# Editing an antibody Fv against a DUF1858 protein

The target is a DUF1858 domain-containing protein from Chloroflexota: MKDEIVAHSLPTSDMTVAEVLEYWPETVSVFQDFKTACVGCVMAPFDTMSDVARIYQLELSEIIEALHRAVKMADQDGGPATD

The starting antibody Fv is: VH: EVQLQESGPSLVKPSQTLSLTCSVTGDSITSGIWSWIRKFPGNKLEYMGYIGSAGGTYYHPSLKSRISITRDTSKNQYYLQLNSVTTEDTATYYCARQPDAYWGQGTSVTVSS VL: DIVLTQSPATLSVTPGDSVSLSCRASQSVGQRLHWYQQKSHESPRLLIKYVNERLSGIPSRFSGSGSGTDFTLSINSVETEDFGMYFCQQTLELPPTFGGGTKLEIK

The target site includes helix residues A18, E19, E22 and Y23, a loop bearing V42, P45, F46 and D47, and a helical stretch with D51, R54, I55 and Y56. At the start, VH meets the first group, VL meets the last, and both surround F46.

Binder residues are labelled VH or VL, and unlabelled residues belong to the target. Numbering runs sequentially along each chain and follows no antibody scheme. All structures and effects on binding are computational judgements of a modelled interface, not measurements. Each design is compared with the reference, the best design so far, which is initially the starting Fv.

## 1. VH A54S + G56S + Q98F + D100N

What happens when CDR-H2 gains two serines and CDR-H3 takes phenylalanine and asparagine?

Result: The design is a far poorer predicted binder, and the reference stands. In the reference, VH A54 lies against E22 and Y23, the VH G56 backbone hydrogen-bonds to E22, VH Q98 meets F46, and VH D100 has no steady target partner. The variant cannot be placed reliably, and no single edit can be blamed.

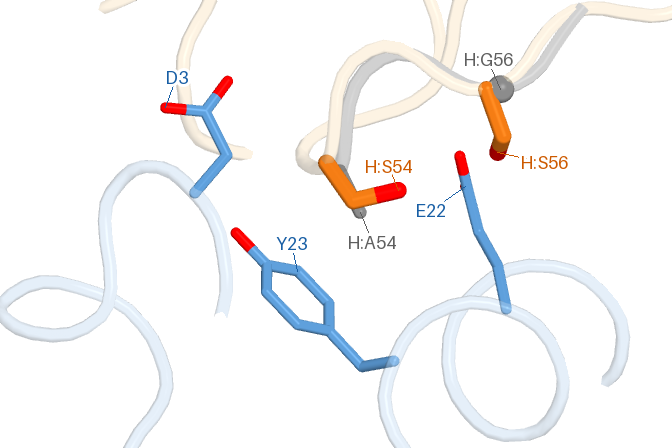
VH A54S + G56S laid onto the reference pose near D3, E22 and Y23, with old side chains gray, new ones orange and target residues blue. In every panel, a dashed line is a polar contact in that particular model; the description keeps to bonds found in a majority of the models.

## 2. VL P96R

How does arginine fare in place of this CDR-L3 proline?

Result: It gives a far poorer predicted binder and is dropped. VL P96 helps enclose F46, while the arginine variant has no dependable binding position. A long, charged side chain probably fits badly beside that hydrophobic ring.

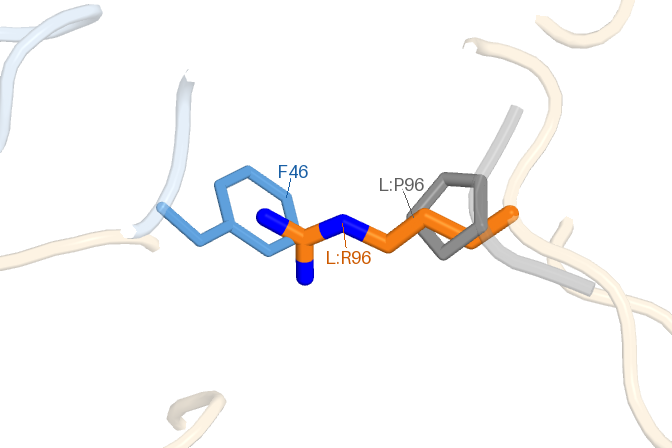
VL P96R laid onto the reference pose beside F46.

## 3. VH S53D + VL R32S + VL E53S + VL L92I

What follows from an aspartate in CDR-H2 together with an edit in each VL CDR?

Result: This is a poorer predicted binder, so the reference stays. VH S53 hydrogen-bonds to E19 and Y23; aspartate loses those bonds and brings negative charge close to E19 and E22. The VL serines remove the salt bridges from VL R32 to D47 and from VL E53 to R54, while VL I92 preserves contact with V42. Repulsion and lost charge pairs are both plausible causes.

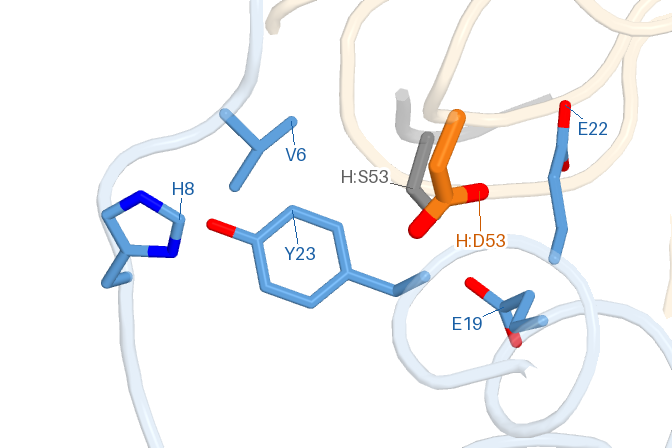
VH S53D with target E19, E22 and Y23.

## 4. VH G52S + VH A54T + VH Q98S + VL P96A

What is the effect of adding hydroxyls to CDR-H2 while shrinking a residue in each CDR3?

Result: Predicted binding is about the same, and the edits are not kept. VH S52 and VH T54 hydrogen-bond to E22, VH I33 gains contact with E19, and VH S98 still meets F46. However, VL A96 only grazes F46, and VL Y50 no longer rests against D47. The gains and losses may cancel.

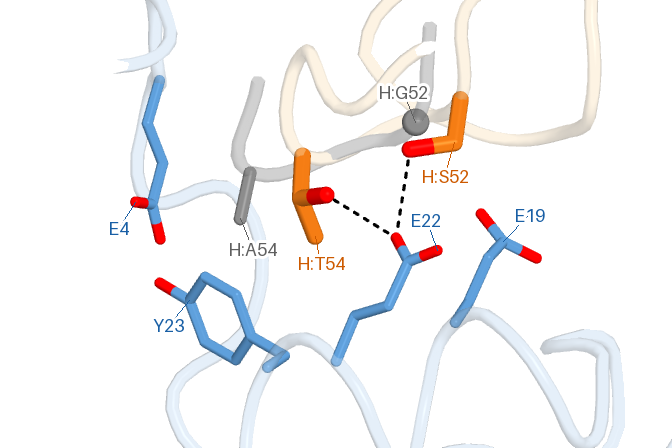
VH A54T + G52S with target E19, E22 and Y23.

## 5. VH T30L + VH G32R + VL R32Y + VL Y50K

How does the Fv respond when CDR-H1, CDR-L1 and CDR-L2 change together?

Result: It becomes a much poorer predicted binder, and the edits are discarded. The reference uses the backbones of VH T30 and VH G32 to hydrogen-bond to H8 and E19, respectively. VL R32 pairs with D47, and VL Y50 hydrogen-bonds to D47 and D51. The variant's placement is too uncertain to show which disruption matters.

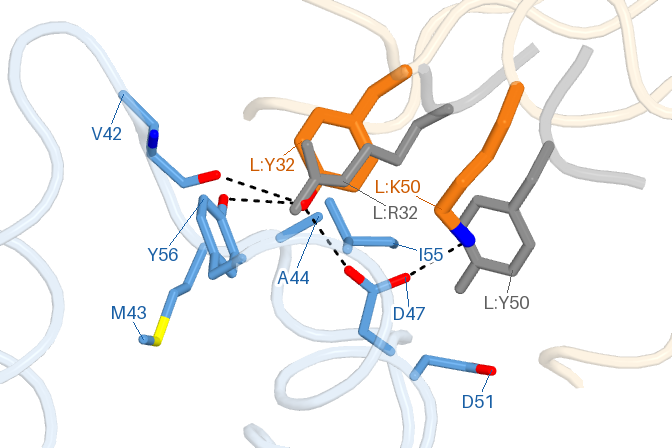
VL R32Y + Y50K with target V42, D47, D51, I55 and Y56.

## 6. VH Y50L

What does exchanging this CDR-H2 tyrosine for leucine do?

Result: A far poorer predicted binder emerges, so tyrosine stays. VH Y50 sits against F46, and with leucine no reliable complex is modelled. Hydrophobicity alone seems insufficient here; the reach and flat face of the ring probably matter.

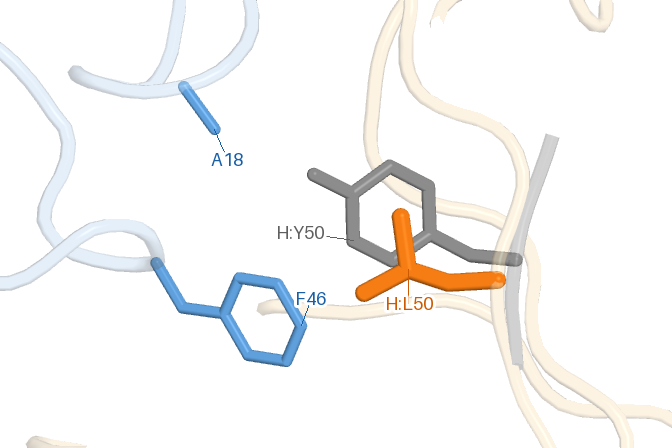
VH Y50L laid onto the reference pose near A18 and F46.

## 7. VH G52P

What happens when proline replaces this CDR-H2 glycine?

Result: The design is a far poorer predicted binder and is set aside. VH G52 only brushes E22, so there is little direct contact to lose, yet the variant has no trustworthy pose. Proline restricts the backbone and removes its amide hydrogen, which may distort the loop.

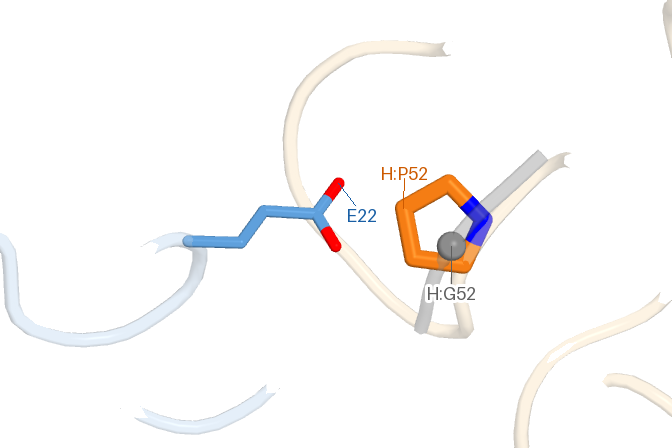
VH G52P laid onto the reference pose beside E22.

## 8. VL R32H

How does histidine compare with arginine at this CDR-L1 position?

Result: Histidine makes a better predicted binder, which becomes the reference. VL R32 forms a salt bridge with D47, hydrogen-bonds to Y56 and the V42 backbone, and lies against A44. VL H32 simply hydrogen-bonds to D47. The contacts do not explain the gain, though a compact side chain may be easier to accommodate.

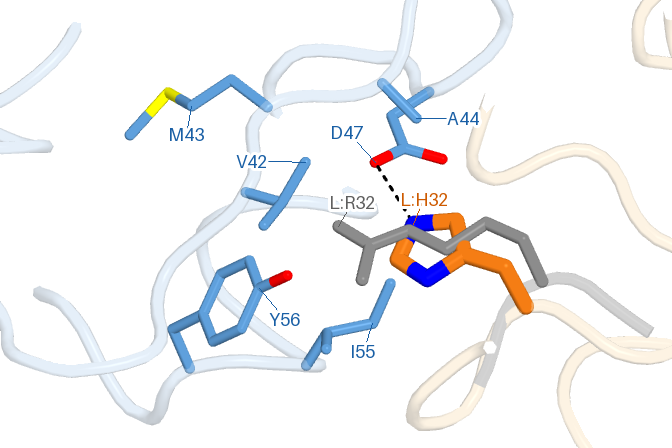
VL R32H with target V42, A44, D47 and Y56.

## 9. VH S31W

What comes of replacing a small CDR-H1 serine with tryptophan?

Result: The design is a comparable predicted binder, and the reference is unchanged. Serine skims H8 and E19, whereas tryptophan settles against H8 and M15. The added contact brings no evident benefit in this setting.

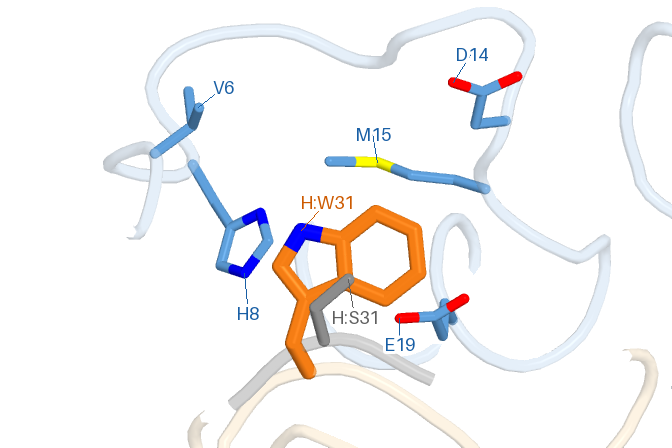
VH S31W with target H8, M15 and E19.

## 10. VH I33V

What is the effect of shortening this CDR-H1 side chain by one carbon?

Result: Valine yields a poorer predicted binder, so isoleucine remains. VH I33 reaches both T16 and F46, but valine retains only F46. The extra carbon probably helps fill the space between these two target loops.

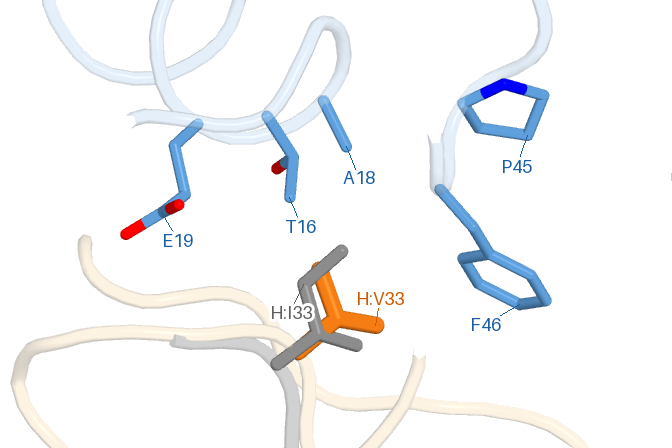
VH I33V with target T16, A18, E19, P45 and F46.

## 11. VH G52L

What happens when leucine replaces this CDR-H2 glycine?

Result: This is a better predicted binder, and VH G52L joins VL R32H in the reference. Where glycine hardly reaches E22, leucine nestles against A18 and E22. Elsewhere, VH P99 gains contact with F46, VL L94 loses it, and VH S53 gives up its E19 packing and a backbone hydrogen bond to Y23. Leucine plausibly fills vacant space without the backbone constraint of proline.

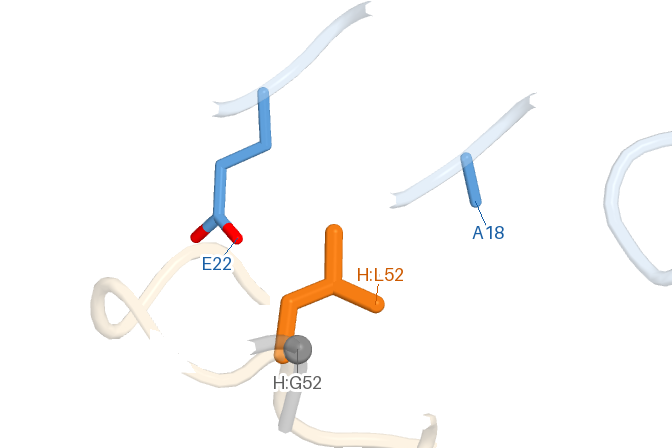
VH G52L with target A18 and E22.

## 12. VH L52G + VH Q98N + VH D100F + VL H32R

What follows from restoring two starting residues while placing asparagine and phenylalanine in CDR-H3?

Result: The combination is a far poorer predicted binder and is not carried forward. It removes the VH L52 side chain from A18 and E22, replaces VL H32 at D47, and alters VH Q98 beside F46. No credible pose remains. Undoing two favorable edits probably contributes. As in design 1, VH D100 also changes; it lacks steady target contact but might support the loop.

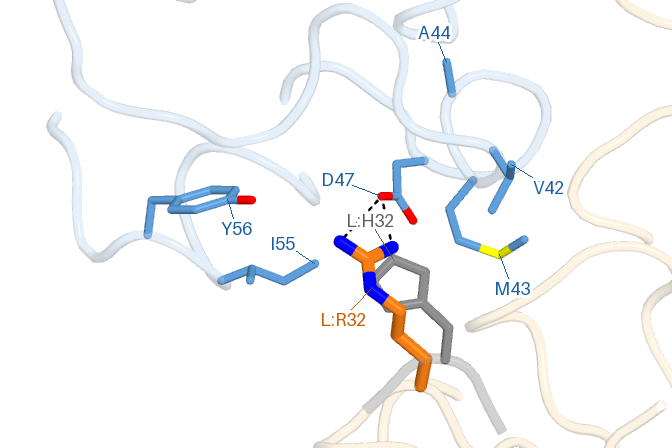
VL H32R with target V42, A44, D47 and Y56.

## 13. VH S31Y

How does tyrosine fare in place of the CDR-H1 serine?

Result: It is neither a better nor a poorer predicted binder, and serine stays. A glancing contact with E19 gives way to a ring resting against H8. As with tryptophan in design 9, reaching H8 appears to add little.

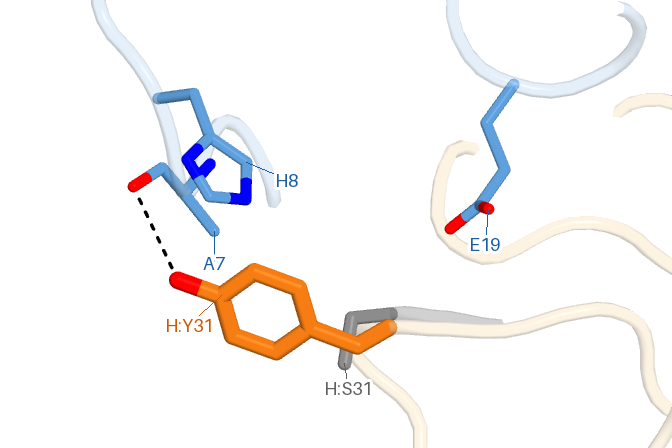
VH S31Y with target A7, H8 and E19.

## 14. VH S31W + S53R + G56S + Q98Y

What happens when side chains grow in all three VH CDRs at once?

Result: The design is a better predicted binder, and all four edits enter the reference. VH W31 now lies against M15, E19, Y23 and W24, where serine only brushes E19. VH R53 keeps contact with Y23 but loses serine's hydrogen bond to it. VH S56 retains the backbone bond to E22 and adds a side-chain bond and packing there. VH Y98 meets F46 as glutamine does, while VH P99 loses that contact.

Arginine may suit the acidic neighborhood, although no salt bridge appears, and tryptophan occupies a different patch than in design 9. The gain cannot be assigned to any one edit.

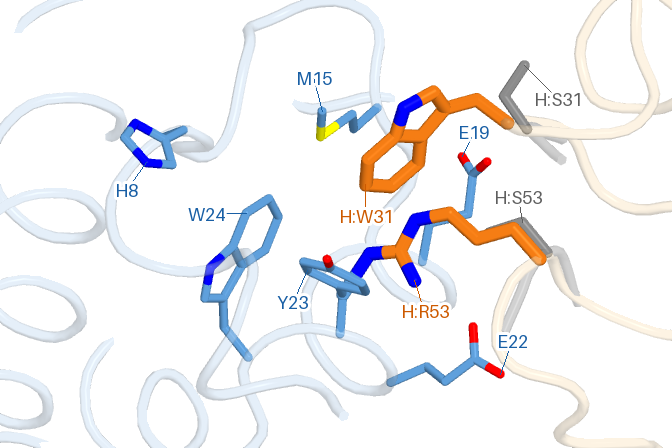
VH S31W + S53R with target M15, E19, E22, Y23 and W24.

## 15. VH G55S

What does serine do in place of this CDR-H2 glycine?

Result: Predicted binding is essentially unchanged, so the reference keeps glycine. Both residues hydrogen-bond to E22 through the backbone, which probably explains why the side chain makes little difference.

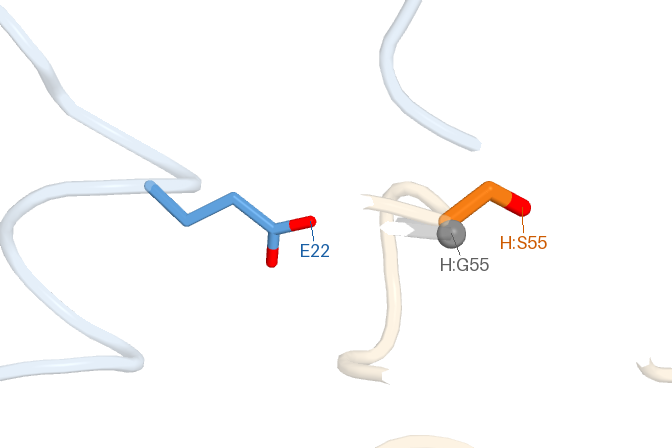
VH G55S beside target E22.

## What the target wants from a binder

Design 14 is the best overall and a far better predicted binder than the start, with a confidently modelled interface. It carries VH S31W + G52L + S53R + G56S + Q98Y and VL R32H.

Its sequence is: VH: EVQLQESGPSLVKPSQTLSLTCSVTGDSITWGIWSWIRKFPGNKLEYMGYILRAGSTYYHPSLKSRISITRDTSKNQYYLQLNSVTTEDTATYYCARYPDAYWGQGTSVTVSS VL: DIVLTQSPATLSVTPGDSVSLSCRASQSVGQHLHWYQQKSHESPRLLIKYVNERLSGIPSRFSGSGSGTDFTLSINSVETEDFGMYFCQQTLELPPTFGGGTKLEIK

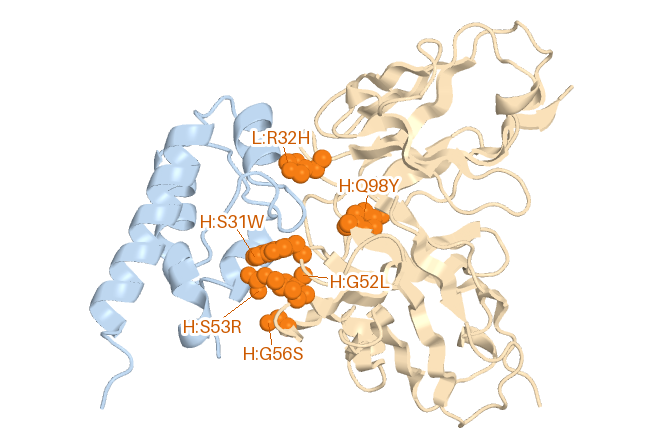
The whole final complex, with the target pale blue, the binder pale orange and side chains that differ from the start as orange spheres.

The predictions favor an uncharged, largely hydrophobic enclosure for F46, built from VH I33, VH Y47, VH Y50, VH Y98, VL T91, VL L94 and VL P96. Shape matters within it: tyrosine is preferred to leucine at VH 50, and isoleucine to valine at VH 33.

Along the helix bearing E19 and E22, they favor leucine at VH 52, with backbone hydrogen bonds from VH 32 and VH 54 to 56. Tryptophan at VH 31, arginine at VH 53, serine at VH 56 and tyrosine at VH 98 are supported only as a set. On the VL side, the favored arrangement has VL H32 hydrogen-bonding to D47, VL Y50 bonding to D47 and D51, and VL E53 pairing with R54.

The predictions argue against arginine at VL 96 and proline at VH 52. Less certainly, because the evidence comes from combined edits, they discourage placing an acid at VH 53, stripping the VL polar contacts, or replacing VH D100.